The target is a DUF1871 family protein from Ignavibacteria bacterium, possibly a single domain of it.

Target sequence: MSKYLFNKINEILARWNPLDVPHFIASDEYKSYVNDIVSQGKDFDKIRSELKRILVDQMGLTFSDDIPEHSLDLDNVAKEIFNVL

Starting antibody Fv, numbered sequentially along each chain: VH: DVQLQESGPSLVKPSQTLSLTCSVTGDWFFSKVQSWIRKFPGNRLEYMGYVDDKYTKGYNPSLKSRISITRDTSKNQYYLDLNSVTTEDTATYYCANSILQYWGQGTLVTVSA VL: DIVLTQSPATLSVTPGNSVSLSCRASQSISFLLHWYQQKSHESPRLLIKYASRRESGIPSRFRGRGRGTRFRLSINSVETEDFGMYFCQQINDDFLTFGGGTKLEIK

Predicted complex (target, then binder):
Amino acid sequence: MSKYLFNKINEILARWNPLDVPHFIASDEYKSYVNDIVSQGKDFDKIRSELKRILVDQMGLTFSDDIPEHSLDLDNVAKEIFNVL
Amino acid sequence: DVQLQESGPSLVKPSQTLSLTCSVTGDWFFSKVQSWIRKFPGNRLEYMGYVDDKYTKGYNPSLKSRISITRDTSKNQYYLDLNSVTTEDTATYYCANSILQYWGQGTLVTVSA
Amino acid sequence: DIVLTQSPATLSVTPGNSVSLSCRASQSISFLLHWYQQKSHESPRLLIKYASRRESGIPSRFRGRGRGTRFRLSINSVETEDFGMYFCQQINDDFLTFGGGTKLEIK
Repeated sequence: MSKYLFNKINEILARWNPLDVPHFIASDEYKSYVNDIVSQGKDFDKIRSELKRILVDQMGLTFSDDIPEHSLDLDNVAKEIFNVL
Repeated sequence: DVQLQESGPSLVKPSQTLSLTCSVTGDWFFSKVQSWIRKFPGNRLEYMGYVDDKYTKGYNPSLKSRISITRDTSKNQYYLDLNSVTTEDTATYYCANSILQYWGQGTLVTVSA
Repeated sequence: DIVLTQSPATLSVTPGNSVSLSCRASQSISFLLHWYQQKSHESPRLLIKYASRRESGIPSRFRGRGRGTRFRLSINSVETEDFGMYFCQQINDDFLTFGGGTKLEIK
């Protein structure tokens, strides 16, 4: 994975900032997930599923597809990542 | 494997400037934020501040008038300057990155006449 | 500033027994709290992120819990390598603070 692609994905995750940490923390907080996300390939559904897994299993956050705010937020981030790949 | 190492004097006289260097190796995905932390003789940890890859800085308010954190990206080095030190600045100084995930070994700086 | 108060200051335990360390925040920090271990002559080691998430390589005998203002770190069946200092740290605001630490020592 190129340094350029890594930085692009990391910037998307940091801006998304689902843990709601200070910006200087967010800049480095999500970099460990970049490889897992990129490994899904250019596939919206796989990217979205991996983001959901990371939110729930890795970060311990609550998520439900039945809550429109949760679903829309995840779709937007997955689309941003898809478009960069 | 990220490695950080602090370097600088181990003894500084009161009223002088404490200057330390942090050298970073092995970070192929380069952390955006580099931080300085110190541990006082009573085991109290104090976050001192940071500098990021855009040269934005954030400082502990209690140190803001005396502290400067800078970086030289070409050398992958980060610097701490603490002005007008007193014996209360005696501590072990650490640099860290990746949101305090990787720490240097620490360097003890004694401020004594 | 967010003040973190750790208790007890010193905790003596016989290896094999279990312990629980407390960290109280002066205001709500949600789950935005980390735990560090520091053994003598070593640098701090991140154990637990976000109140309950063990870092890679951290033994399952370390467990964190809490939300809001009250947090605990439990160590089940303490091993001799576990003795040292334990610190909590908040990441809720732009200005990071640490607790005063708990020294875990052999009884």

Every structure and outcome here is computed rather than measured, with each edit's effect inferred from the predicted interface.

We begin with heavy-chain Y50R + light-chain L96F, which ranks far worse than the starting design, our baseline. Originally these residues, in CDR-H2 and CDR-L3, both rest against target F24. Afterwards the prediction offers no reliable pose. Adding charge on one side of that ring and bulk on the other may disrupt its seat, though we cannot separate the two effects.

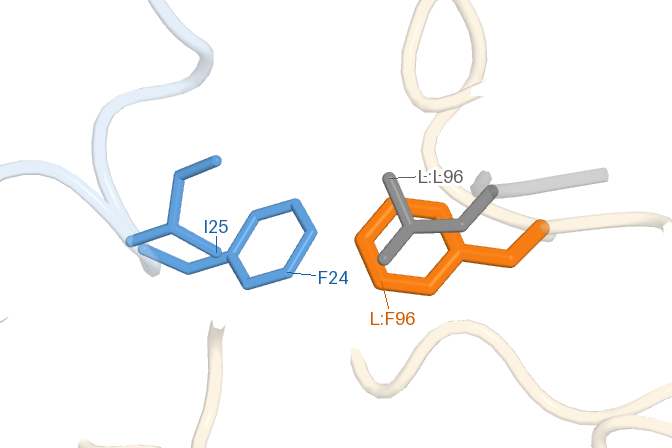
Light-chain L96F is shown near target F24 and I25, with the old side chain gray, the new one orange and target residues blue. Only one of the repeated predictions is pictured each time, with dashes for its possible hydrogen bonds; the text follows the consensus of the predictions, so the two can differ.

Next, light-chain Y50P + I91F ranks far worse. Y50, in CDR-L2, lies against target L19 and E29 and hydrogen-bonds to E29, whereas proline has no hydroxyl and only grazes E29. In CDR-L3, F91 gains packing on target V21 and I25, but that apparently cannot make up for the losses.

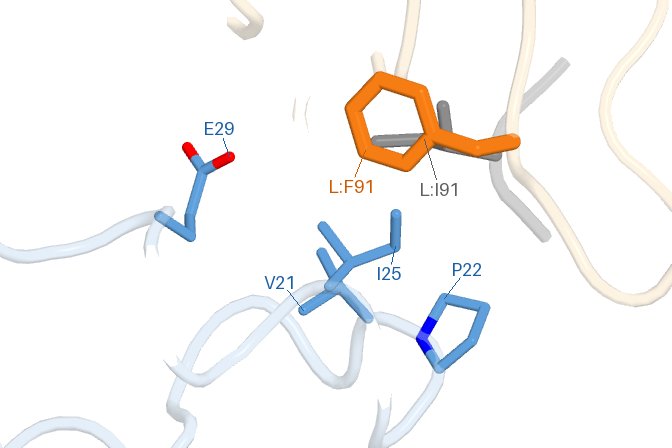
Light-chain I91F is shown with target V21, P22, I25 and E29.

Heavy-chain F29V + light-chain L32N also lands far below the baseline. In CDR-H1, valine packs against target F6, which phenylalanine only brushed. In CDR-L1, asparagine gives up leucine's faint contact with target L19, D20 and V21, and heavy-chain S31 loses its hydrogen bond to target K31. These small shifts hardly explain so large a drop.

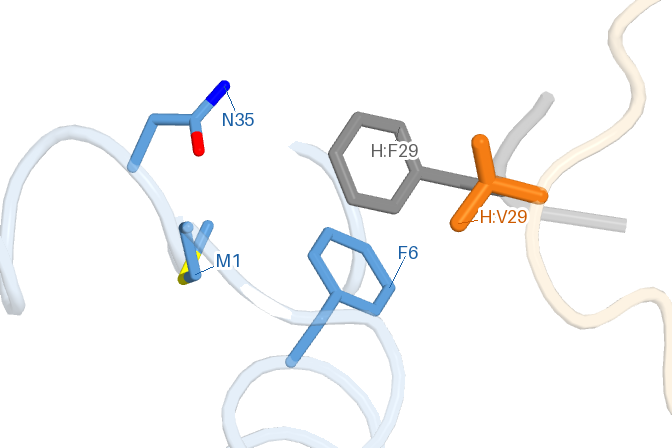
Heavy-chain F29V is shown with target M1, F6 and N35.

With heavy-chain Y50M + light-chain F31W, the design ranks far worse. The edits replace the ring against target F24 and enlarge the CDR-L1 ring against target L19 and L61. No dependable pose emerges, perhaps because these hydrophobic patches need a particular shape as well as a greasy partner.

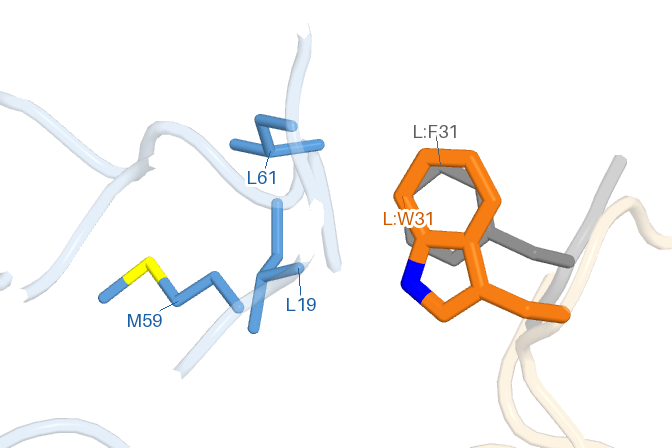
Light-chain F31W is shown with target L19, M59 and L61.

Heavy-chain Y50R + I99V ranks far worse. Arginine still reaches target F24, but puts a charge where an aromatic ring was. In CDR-H3, the shorter valine keeps target I25 and E29 while letting go of D28. Several CDR-H1 contacts disappear too. Y50R has now featured in two steep drops, which makes it the likelier cause.

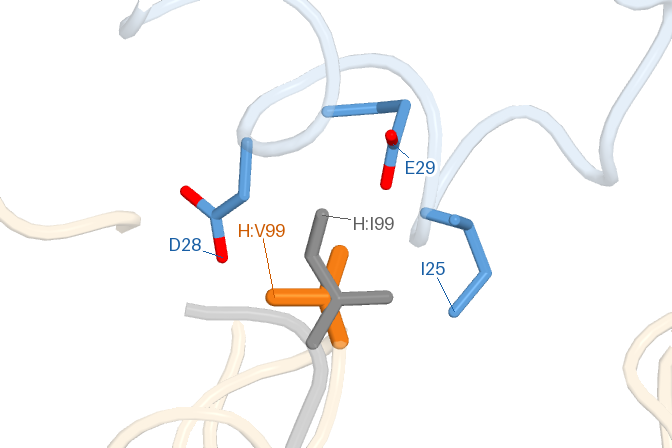
Heavy-chain I99V is shown with target I25, D28 and E29.

Light-chain R53Y + D93E gives another design that ranks far worse. R53, in CDR-L2, hydrogen-bonds to the backbone of target Q58 and packs against Q58 and M59. Tyrosine lies against M59 and G60 without that bond, and the salt bridge from light-chain K49 to target E29 vanishes. Position 93, in CDR-L3, only skims target P22 either way, so the lost polar contacts are the more plausible explanation.

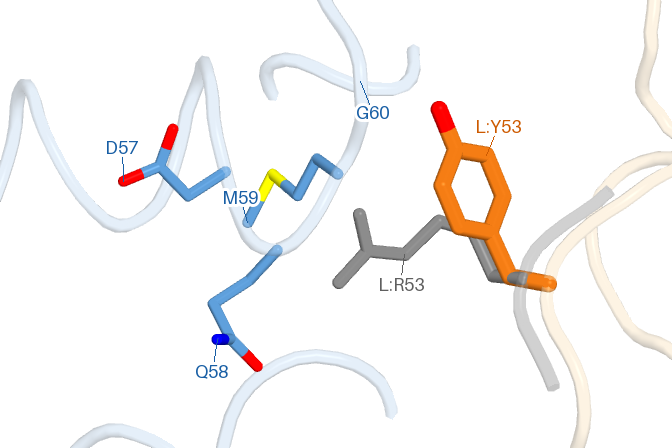
Light-chain R53Y is shown with target D57, Q58, M59 and G60.

For light-chain L32I + L96E, the ranking is worse. The antibody adopts a different pose, with no lasting target contact at position 32. Where L96 met target F24, glutamate now touches M1 and hydrogen-bonds to the backbone of S2. A charge probably suits the hydrophobic F24 site poorly.

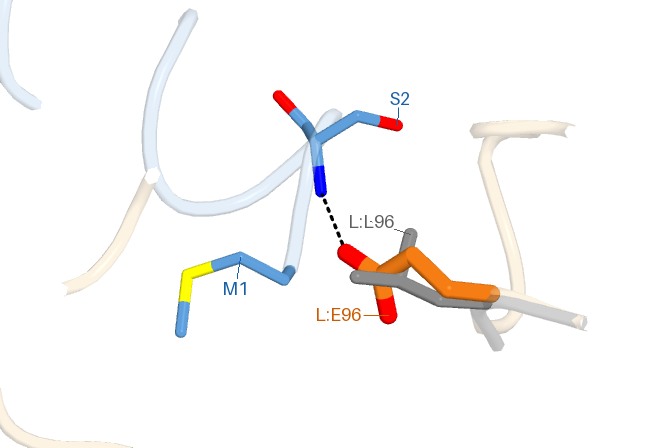
Light-chain L96E is shown with target M1 and S2, with the old binder laid onto the new pose.

Heavy-chain Y50W + light-chain R53S ranks worse. Tryptophan preserves aromatic packing against target F24. Serine, however, barely reaches target Q58 and M59 and loses arginine's backbone hydrogen bond. That lost reach may be the cost, although the larger ring could contribute.

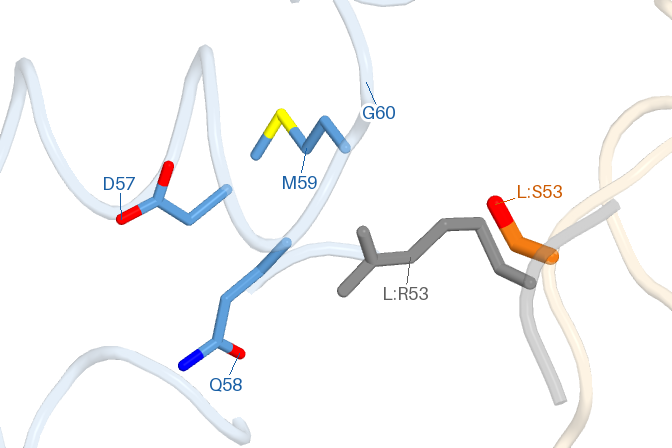
Light-chain R53S is shown with target D57, Q58, M59 and G60.

The step to heavy-chain I99H + light-chain R53K likewise ranks worse. Histidine gains a hydrogen bond to target E29 but surrenders isoleucine's packing on I25. Lysine keeps the bond to the target's Q58 backbone but loses M59. Keeping the charge and adding a polar contact seem not to replace the hydrophobic packing.

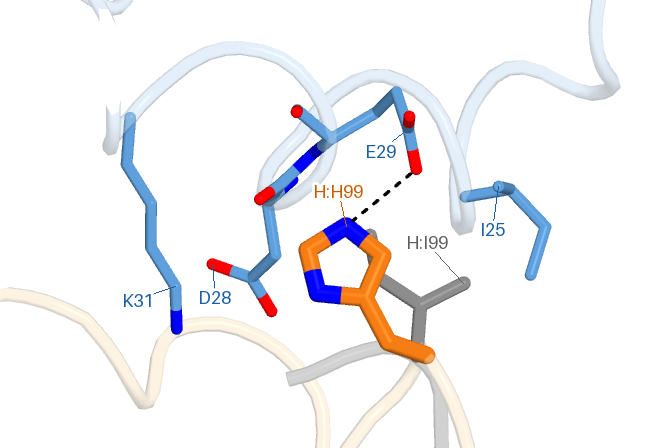
Heavy-chain I99H is shown with target I25, D28, E29 and K31.

Light-chain D94I + L96K ranks far worse. Before these CDR-L3 edits, D94 only brushes target P22 and F24, while L96 packs against F24. After them, no pose is predicted with confidence. Both charges tried at position 96 have now accompanied a decline, consistent with a need for a nonpolar side chain.

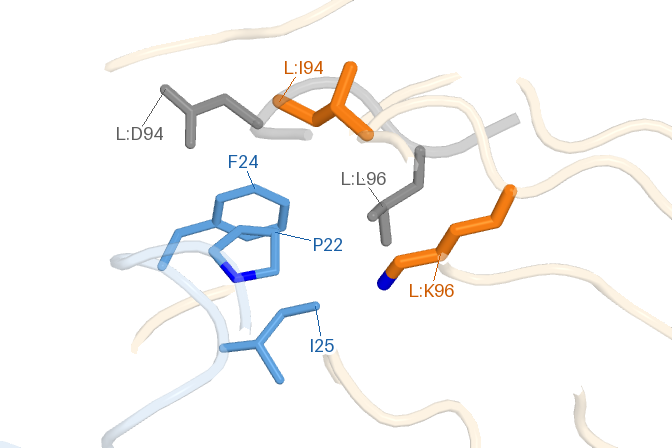
Light-chain L96K + D94I is shown with target P22, F24 and I25.

Light-chain I91V + N92K ranks better and becomes the baseline. I91 only grazed target V21 and P22, while the smaller valine settles against I25. Position 92 stays at the fringe of target P22. A compact side chain may fit well here, since the bulky F91 also reached I25 yet came with a steep drop. Still, neither edit is tested alone.

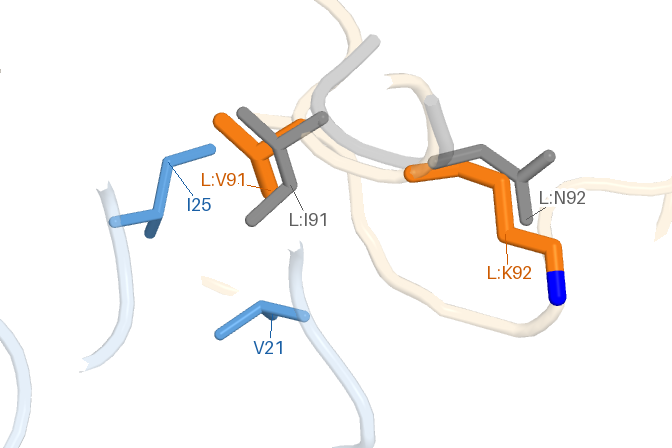
Light-chain I91V + N92K is shown with target V21 and I25.

Against this new baseline, heavy-chain F29D + light-chain L96I ranks worse. F29 had no stable target contact, whereas aspartate touches target F6 and makes a backbone hydrogen bond to K31. Isoleucine still meets target F24, as leucine did. The contacts do not account for the decline, though isoleucine's different branching could matter.

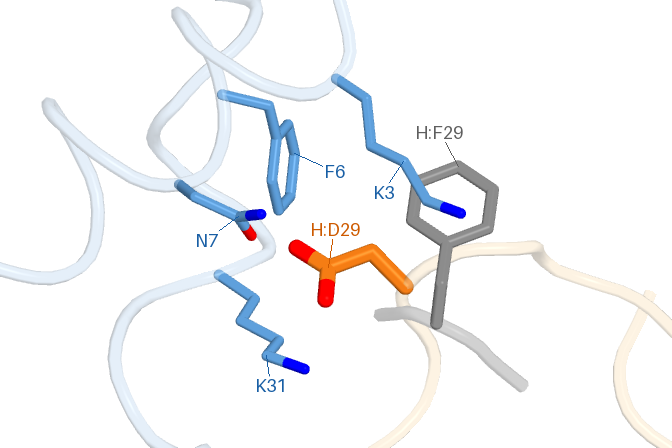
Heavy-chain F29D is shown with target K3, F6, N7 and K31.

Heavy-chain S98N + light-chain L32N ranks worse as well. In CDR-H3, asparagine retains serine's hydrogen bond to target K31. Light-chain N32 turns leucine's glancing contacts into hydrogen bonds with the backbone of target L19 and D20, and light-chain K92 forms a salt bridge to D20. But light-chain V91 leaves target I25. Once more, added polar contacts may fail to repay lost packing.

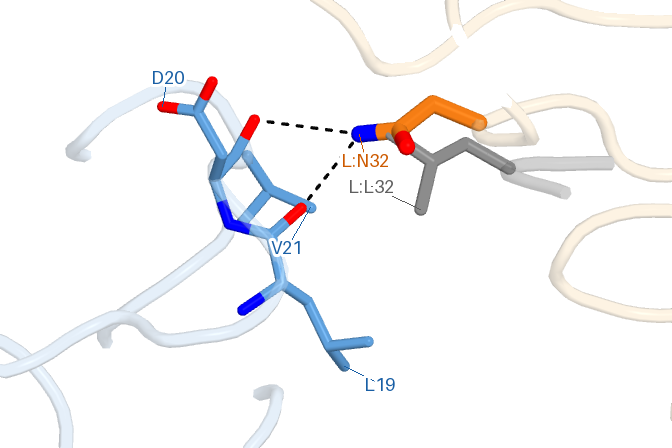
Light-chain L32N is shown with target L19, D20 and V21.

Heavy-chain I99V + light-chain D93T ranks better, and we carry both edits into the baseline. Valine holds on to target I25 and D28 but drops the F24 contact that isoleucine had acquired. Threonine, like aspartate, merely skims target P22. The contacts do not explain the gain, although removing a negative charge near target D20 might help. This result also suggests that Y50R drove the earlier drop involving I99V.

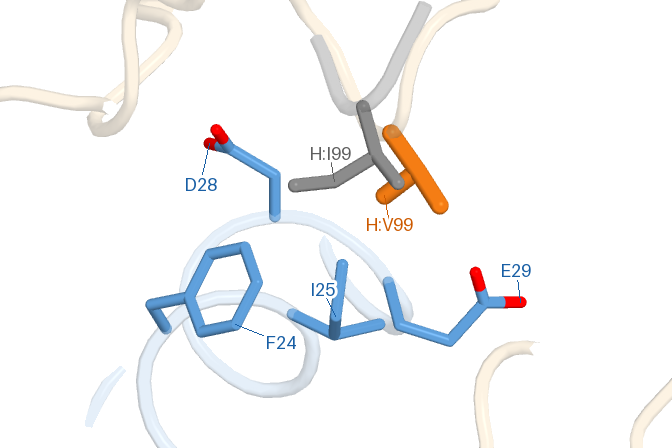
Heavy-chain I99V is shown with target F24, I25, D28 and E29.

With heavy-chain D53E + light-chain F31I, the design ranks worse. Position 53, in CDR-H2, makes no sustained target contact before or after. Isoleucine only grazes target L19, M59 and L61, where phenylalanine packed against both leucines. Light-chain L32 picks up target V21, but losing the ring's broad surface probably matters more.

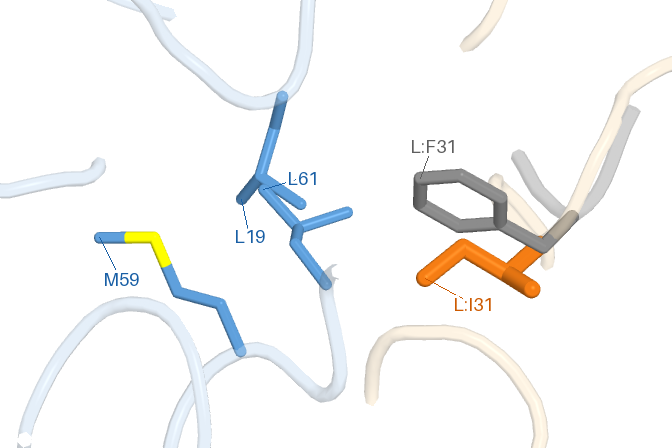
Light-chain F31I is shown with target L19, M59 and L61.

Heavy-chain F30Y + light-chain F31Y ranks about level with the baseline, so neither edit is kept. In CDR-H1, tyrosine rests on target F6 just as phenylalanine does. The light-chain tyrosine keeps target L19 and L61 and adds a hydrogen bond to the L19 backbone. Both sites appear to tolerate a hydroxyl, with no net benefit.

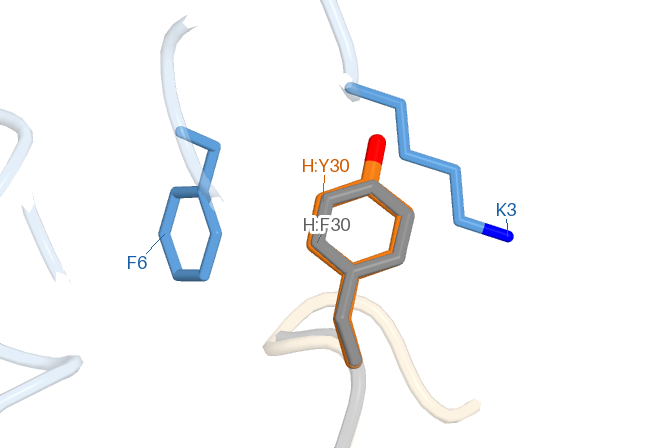
Heavy-chain F30Y is shown with target K3 and F6.

The best design overall therefore carries heavy-chain I99V and light-chain I91V + N92K + D93T. It ranks better than the start, and its predicted interface is moderately confident.

Its sequence is: VH: DVQLQESGPSLVKPSQTLSLTCSVTGDWFFSKVQSWIRKFPGNRLEYMGYVDDKYTKGYNPSLKSRISITRDTSKNQYYLDLNSVTTEDTATYYCANSVLQYWGQGTLVTVSA VL: DIVLTQSPATLSVTPGNSVSLSCRASQSISFLLHWYQQKSHESPRLLIKYASRRESGIPSRFRGRGRGTRFRLSINSVETEDFGMYFCQQVKTDFLTFGGGTKLEIK

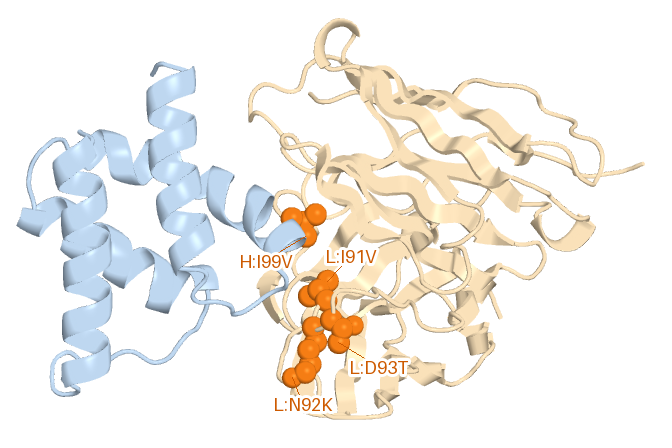
The whole final complex is shown with the target pale blue, the binder pale orange and the side chains that differ from the start as orange spheres.

So what does this target want? Because the edits came in pairs, preferences at single positions remain inferences. The predictions favor a hydrophobic seat for target F24 and I25, built from heavy-chain V33, Y50 and V99 and light-chain L96. They also favor compact valine at light-chain 91, although its I25 contact is not evident in the final complex. Phenylalanine or tyrosine suits light-chain 31, against target L19 and L61, and heavy-chain 30, against target F6.

Around that packing, the favored design keeps specific polar partners. Light-chain Y50 hydrogen-bonds to target E29, while light-chain K49, from the framework, and R53 form salt bridges to it. R53 also bonds to target Y33 and the Q58 backbone. Heavy-chain S31 and S98 hydrogen-bond to target K31, heavy-chain K32 bonds to target N7, and heavy-chain K32 and V33 make backbone hydrogen bonds to target D28.

The predictions disfavor charge or extra bulk beside target F24, replacing light-chain Y50 or R53, and trading hydrophobic packing for extra hydrogen bonds. What they reward is modest change in the CDR3 loops that leaves the main contacts in place.